# Substitutions at a nanobody interface

The starting design is a 118-residue nanobody: EVQLQASGGGLVQPGGSLRLSCAASGITVSGYINSWYRQAPGKQREVVATIFRTGATLYQDSVEGRFTISRDMAKNTVYLQMNSLKPEDTAVYFCNAVSLSSVTEQYWGQGTQVTVSS

It sits against a bacterial dinitrogenase iron-molybdenum cofactor biosynthesis domain-containing protein: MAQQKIAFVTDDGSTISAHFGRAMYYEICTLDGPTVVSRERVPKAGHHSQGQHGHAEEHHHGHGHDHGSMISPISDCAVLVARGMGMGAHNALRAMGITPILADDQTIDAALEKYLAGSLATNERRLHDHGPGHNHRN

Predicted starting complex, target first:
């Protein structure tokens, strides 16, 4: 009996956020075959982008990406689903062994059903090139 | 008061066929993901076949090509057609319905025994 966890970024527990970095929550689904064993909404760290944006231009000091604390609550998930994501977050998820899927589906239910059926696919146009951290070299 | 009534099990010889039925009340089967599970003596319950709300199907490798899951919307019933039965298919079979909404609903039917023996 192998259980798998899949996470969705969401603000309301029902719809998938188009903004991985700005989403307020993860909805974490624990699966056993086609069965959803549990479903849990977990606050997502680093959603401080609502409101004022402090610039934290520490380009040389952190040993991890600024995504580390954001991603740690889903570190045991095989998959993370969003409807939009920057390249930095995409790379950070892959480095942690989490497969990002950039879905066209609006709702968690629709995407989850496609995932269980083996038909959920990434729309690569939802991956944003101009994510933070990549400009001309300084 | 959701009920799933599984029936259609029995004793059959190897190579034979059976059709299991799972009649639902209190829900409409097309709004749920429906599965058949089986549990053989001394083994864990395992999923055998699933039909999704879209009509897409998935099968356990050991039964693909021999078993077919389907549903009849008018009778609000999910079926498992089991062909080319083998002794290793002997088990109690259970039907299951799952909703993927934000409040996950899951319902189980009673088991129906399938015995494949000469």
């Amino acid at each position: 009996m192998a259980q798998q966890k899949i996470a969705f970024v969401t603000d309301d527990g029902s719809t998938i956020s188009a903004h991985f970095g700005r989403a307020m929550y993860y909805e974490i689904c624990t699966l056993d075959g086609p069965t959803v064993v549990s479903r849990e909404r977990v606050p997502k760290a680093g959603h401080h982008s609502q409101g004022q944006h402090g610039h934290a231009e520490e380009h040389h000091h952190g040993h991890g990406h600024d995504h580390g604390s954001m991603i740690s609550p889903i570190s045991d998930c095989a998959v993370l689903v969003a409807r939009g994501m920057g390249m930095g977050a995409h790379n950070a998820l892959r480095a942690m062994g989490i497969t990002p899927i950039l879905a066209d589906d609006q709702t968690i239910d629709a995407a989850l059903e496609k995932y269980l059926a083996g038909s959920l696919a990434t729309n690569e146009r939802r991956l944003h090139d101009h994510g933070p951290g990549h400009n001309h070299r300084n | 008061e959701v009920q799933l009534q599984a029936s259609g099990g029995g004793l059959v010889q190897p190579g034979g066929s059976l059709r299991l039925s799972c009649a639902a009340s209190g829900i409409t089967v097309s709004g749920y993901i429906n599965s058949w599970y089986r549990q053989a003596p001394g083994k864990q319950r395992e999923v055998v076949a699933t039909i999704f709300r879209t009509g897409a199907t998935l099968y356990q490798d050991s039964v693909e090509g021999r078993f077919t899951i389907s549903r009849d919307m008018a009778k609000n019933t999910v079926y498992l057609q089991m062909n080319s039965l083998k002794p290793e298919d002997t088990a109690v079979y259970f039907c299951n319905a799952v909703s993927l909404s934000s409040v996950t609903e899951q319902y189980w039917g009673q088991g129906t025994q399938v015995t494949v023996s000469s």

Every structure and outcome here is computed, with nothing measured in a laboratory. Numbering is sequential along each chain, not by an antibody scheme.

The binder's framework residues V47 and T50 rest on target P34, and its Y37 hydrogen-bonds to target T35. CDR1 and CDR2 face a target helix: I33 meets target E113, F52 covers E113, L116 and A117, and R53 forms a salt bridge and a backbone hydrogen bond with E113. In CDR3, L100 nestles among target V36, L112, E113 and L116, T104 touches V36, and both L100 and S101 make backbone hydrogen bonds to target R39.

All substitutions are in the binder, and each variant is built on the best design so far, the template.

1. If the template acquires T54V+S102T, which way does predicted binding move? Result: downward. In the template, T54 only grazes target E113, and S102 grazes target G13, R39 and D109. The variant cannot be placed reliably, and such faint contacts do not explain the loss.

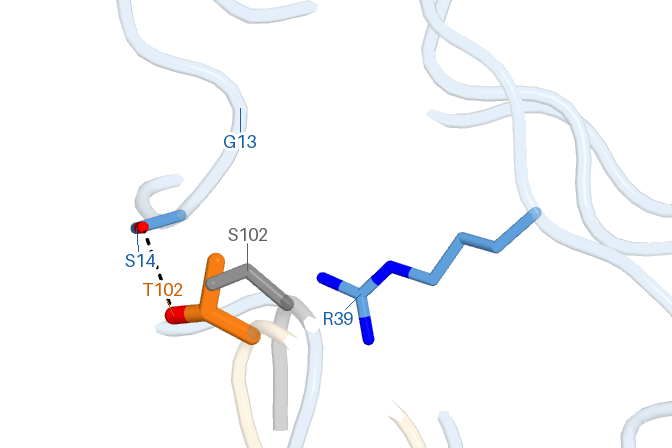
S102T near target G13, S14 and R39, with the old side chain gray, the new one orange and target residues blue. Each close-up shows one of several predicted models, with close polar atoms joined by dashes; some don't hold up in repeat predictions, and the text doesn't count them.

2. Is I33L+A56V harmful or helpful to the modelled complex? Result: very harmful. I33 lies against target E113, whereas A56 has no lasting contact. Leucine's different branching may fit poorly, but the variant has no dependable pose and either substitution could be responsible.

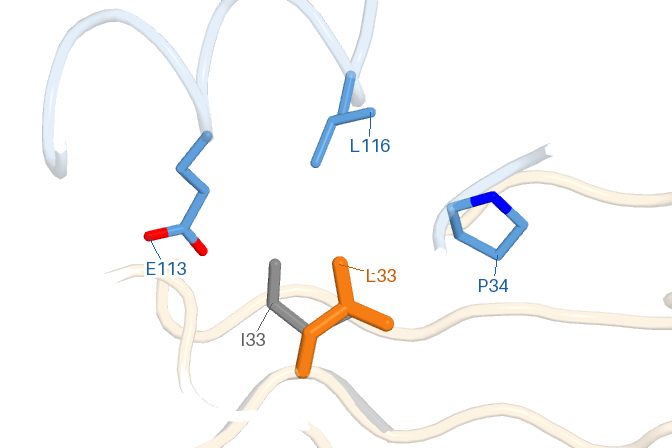
I33L overlaid on the template's pose, with target P34, E113 and L116.

3. How is predicted binding affected by N96D+L100D? Result: very negatively. N96 makes no steady contact, but L100 sits among target V36, L112 and L116, beside E113. Burying a carboxylate next to that glutamate is probably costly, though N96D may contribute.

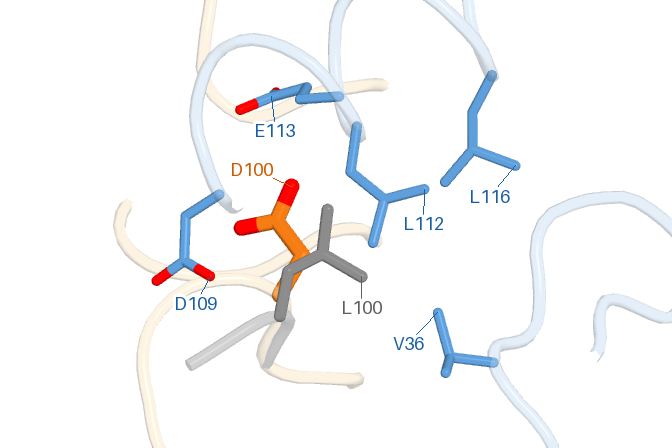
L100D overlaid on the template's pose, with target V36, L112, E113 and L116.

4. Does the L100F+S102T variant lose predicted affinity? Result: yes, a great deal. Phenylalanine keeps position 100 hydrophobic, yet no convincing pose emerges. Its ring may not fit leucine's place between target V36 and the helix, although the peripheral S102T cannot be excluded.

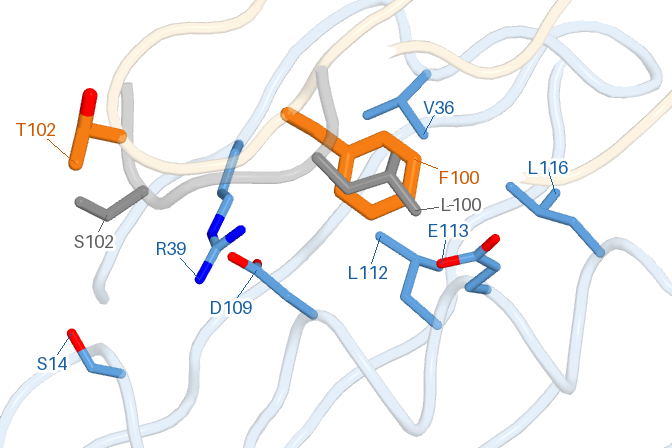
L100F+S102T with target V36, R39, L112, E113 and L116.

5. In computed binding, is F52G+S102L an improvement or a regression? Result: a large regression. Glycine removes the ring that covers target E113, L116 and A117. That seems a likelier cause than changing S102, which only skims the target, but the two are not separated.

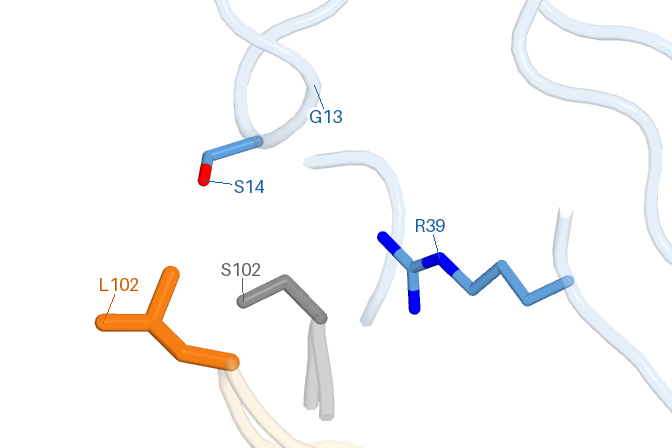
S102L overlaid on the template's pose, with target G13, S14 and R39.

6. Suppose the template takes L100W alone: where is binding expected to go? Result: sharply down. This time the loss belongs to position 100. With no reliable pose to inspect, the natural inference is that tryptophan is too bulky for the niche among target V36, L112 and L116.

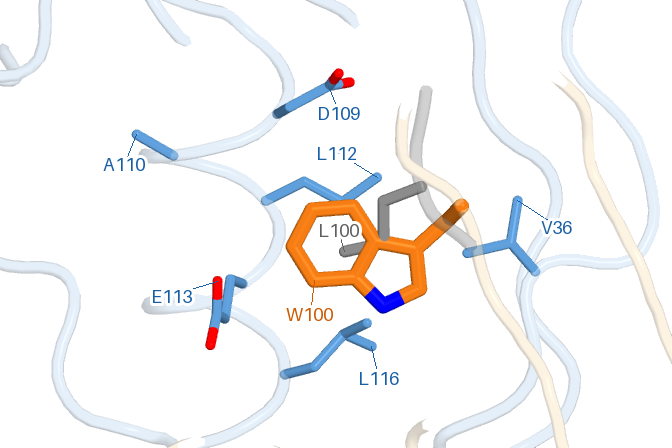
L100W with target V36, L112, E113 and L116.

7. Does L58F+S102N harm or help the modelled complex? Result: neither; it is roughly neutral. L58 brushes target L116 and A117, while F58 leans on target P34, and N102 has no steady partner. The pose shifts: binder V103 gains target V36 and S38, and L100 trades target L116 for D109. These changes may cancel out, and the template stays.

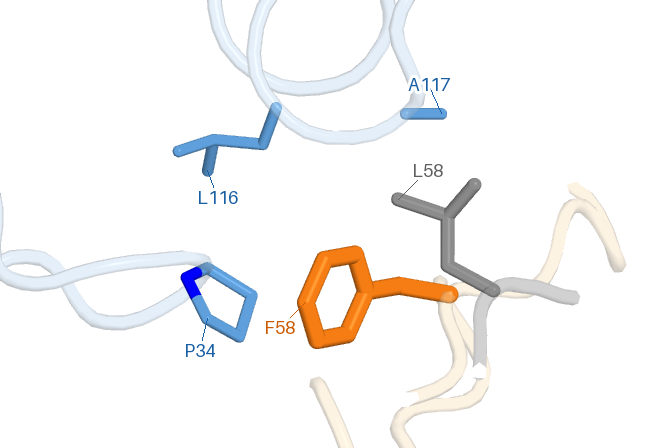
L58F with target P34, L116 and A117.

8. What does F52S+N96Y do to predicted binding? Result: it weakens it greatly. A small, polar serine probably cannot replace the ring lying across target E113, L116 and A117. This echoes variant 5, though again a second substitution, here at a position without steady contact, clouds the cause.

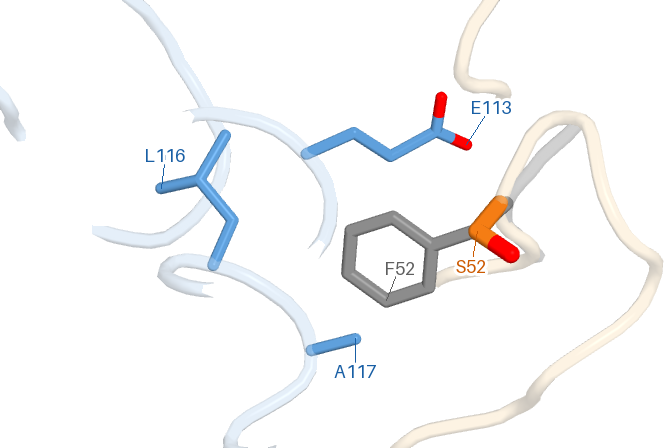
F52S overlaid on the template's pose, with target E113, L116 and A117.

9. Is predicted affinity lost with T104Y+Q106N? Result: yes, heavily. T104 rests on target V36, and Q106 just reaches target T35. Tyrosine may crowd that strand, but the variant's placement is too uncertain to confirm this or to clear Q106N.

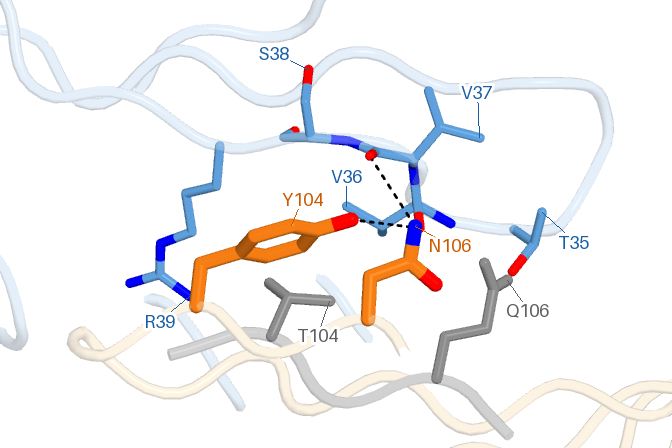
T104Y+Q106N along target T35 through R39.

10. Is V103I a step forward or back for computed binding? Result: a step back. V103 has no persistent target contact in the template, and the variant settles into no trustworthy pose. The contacts leave this loss unexplained.

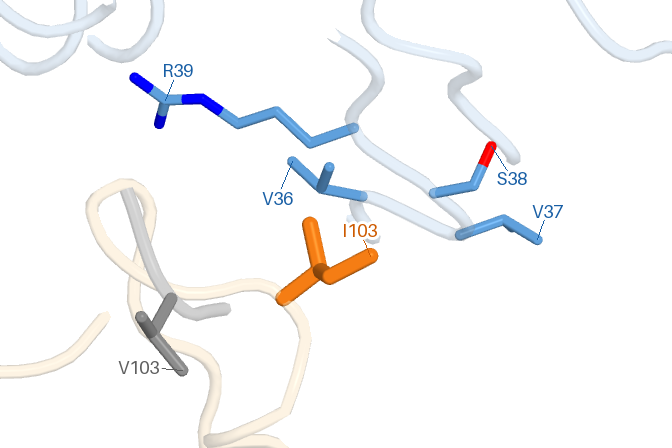
V103I overlaid on the template's pose, with target V36 through R39.

11. Given I33D, in which direction should binding move? Result: steeply downward, by prediction. I33 presses against target E113, so aspartate would both remove hydrophobic surface and bring two negative charges together. Repulsion is plausible, though no reliable structure shows it.

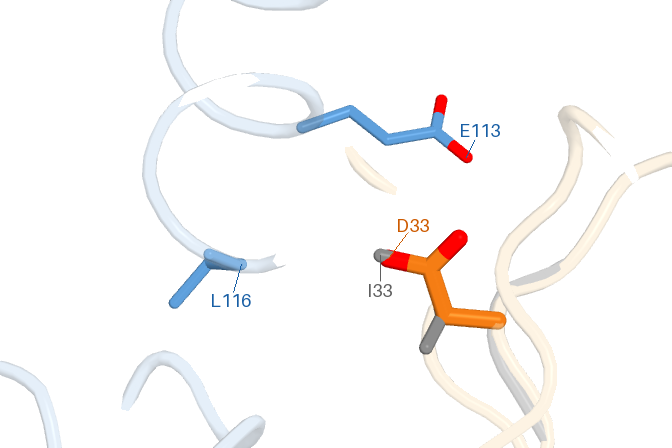
I33D overlaid on the template's pose, with target E113 and L116.

12. Is T54S+V98Q harmful or helpful to the modelled complex? Result: helpful. V98 scarcely reaches target T35 and V36, whereas the longer Q98 lies against both and hydrogen-bonds to the V36 backbone. S54 grazes target E113 as threonine does, so glutamine's amide is the likelier source of the gain. Both substitutions enter the template.

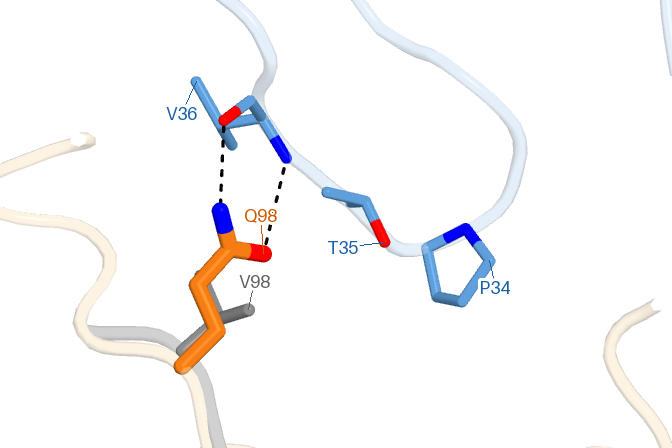
V98Q with target P34, T35 and V36.

13. How does predicted binding respond to R53T+S102N? Result: positively. T53 replaces arginine's salt bridge to target E113 with a hydrogen bond, keeping the packing and the backbone bond. Position 102 has no steady contact before or after, and binder Q98 loses its packing against target T35. A short hydroxyl side chain may hold E113 at less cost in flexibility, though its effect is not isolated. Both are carried forward.

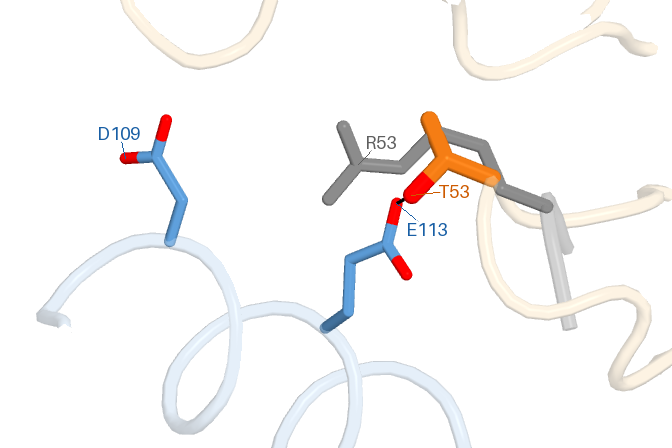
R53T with target D109 and E113.

14. Does the I33L+S101D variant lose computed affinity? Result: yes, by a wide margin. S101 lightly touches target R39 and D109, while D101 puts a negative charge close to D109, suggesting repulsion. Position 33 remains marginal, and binder L100 loses its packing against target L112. I33L also appears in variant 2 and may share the blame.

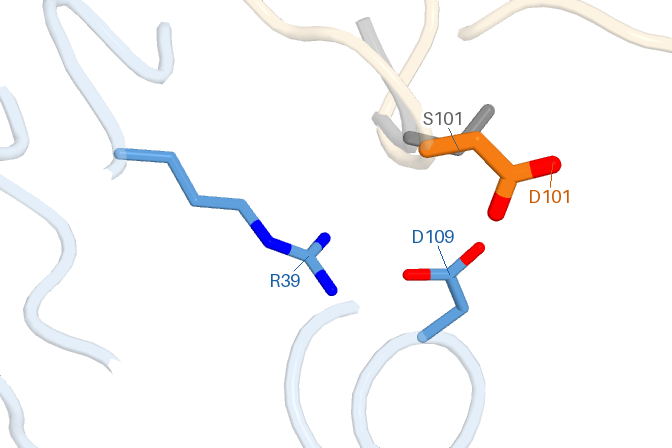
S101D with target R39 and D109.

15. For predicted binding, is I33V+L58I an improvement or a regression? Result: an improvement. Where L58 only brushes target L116 and A117, I58 settles against A117. V33 still skims target E113 but no longer L116, and binder L100 gives up a contact with target D109. Isoleucine's shape may suit the helix better, although valine could also contribute. The template takes both.

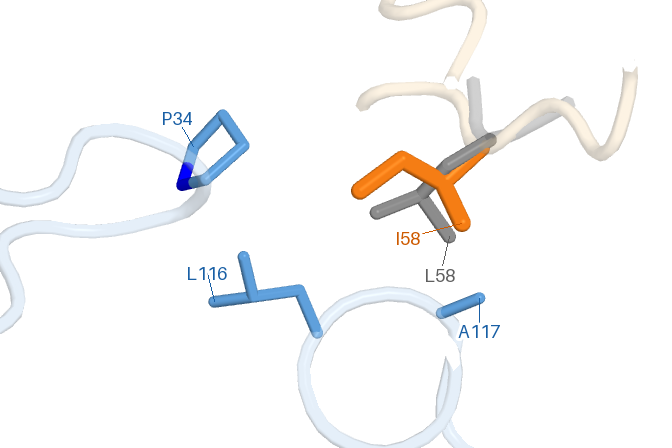
L58I with target P34, L116 and A117.

16. If the template acquires T53E+L100R, where does expected binding go? Result: far downward. Glutamate replaces a hydrogen-bonding partner of target E113 with a like charge, and arginine brings a long, charged side chain to leucine's seat by target V36 and L112. Either could explain why no credible pose remains.

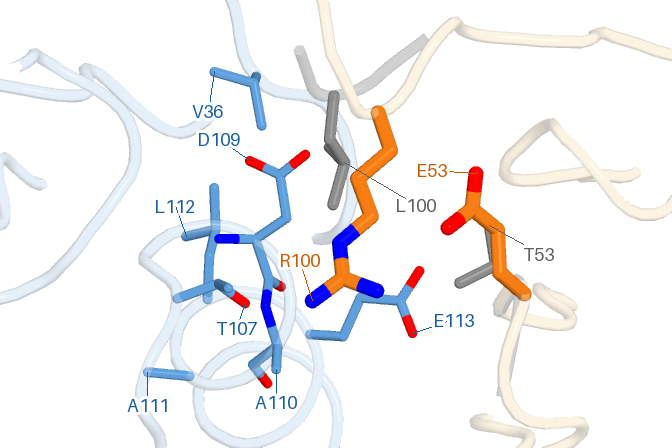
T53E+L100R overlaid on the template's pose, with target V36, D109, L112 and E113.

17. Does Q106L hurt or help the modelled complex? Result: it helps. Leucine, like glutamine, makes only glancing contact with target T35, and binder L100 loses its packing against target V36. The contacts do not account for the gain. The substitution is kept.

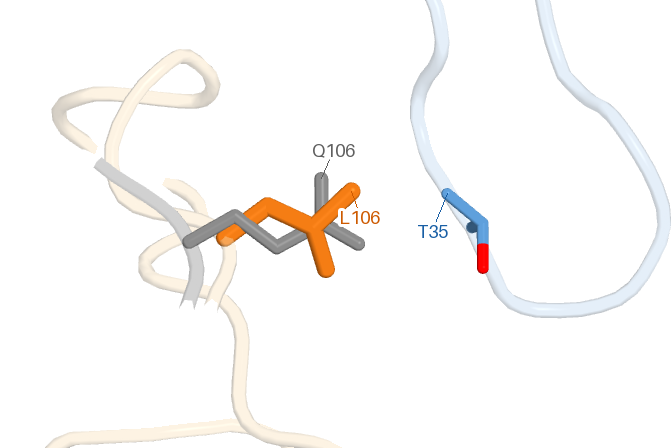
Q106L with target T35.

The best design carries I33V+R53T+T54S+L58I+V98Q+S102N+Q106L and is predicted to bind far better than the start, with a confidently modelled interface: EVQLQASGGGLVQPGGSLRLSCAASGITVSGYVNSWYRQAPGKQREVVATIFTSGATIYQDSVEGRFTISRDMAKNTVYLQMNSLKPEDTAVYFCNAQSLSNVTELYWGQGTQVTVSS

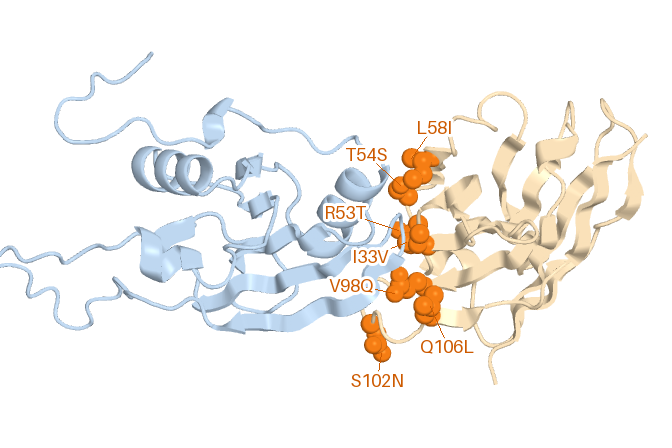
The whole final complex, target pale blue and binder pale orange, with side chains that differ from the start as orange spheres.

What, then, does this target want? The predictions favor a binder that holds both the helix around target E113 and the stretch from target P34 to R39. On the helix, they favor an aromatic ring at binder position 52, a branched aliphatic residue at 58 against target A117, and small hydroxyl residues at 53 and 54. Both of these make backbone hydrogen bonds to target E113, and T53 adds one from its side chain. At 100 they favor leucine, which meets target L112 and E113 and bonds through the backbone to R39.

Along the other stretch, binder V47 and T50 cover target P34, Y37 bonds to target T35, and glutamine at 98 reaches the backbone of target V36. Binder V103 ends up against target V36, S38 and R39, and valine is preferred to isoleucine in the one comparison made.

The predictions disfavor acidic side chains near target E113 or D109, aromatic or charged replacements for L100, small residues at 52, and possibly leucine at 33 or bulk at 104. Of these warnings, only I33D and L100W rest on single substitutions; the rest are inferred from pairs.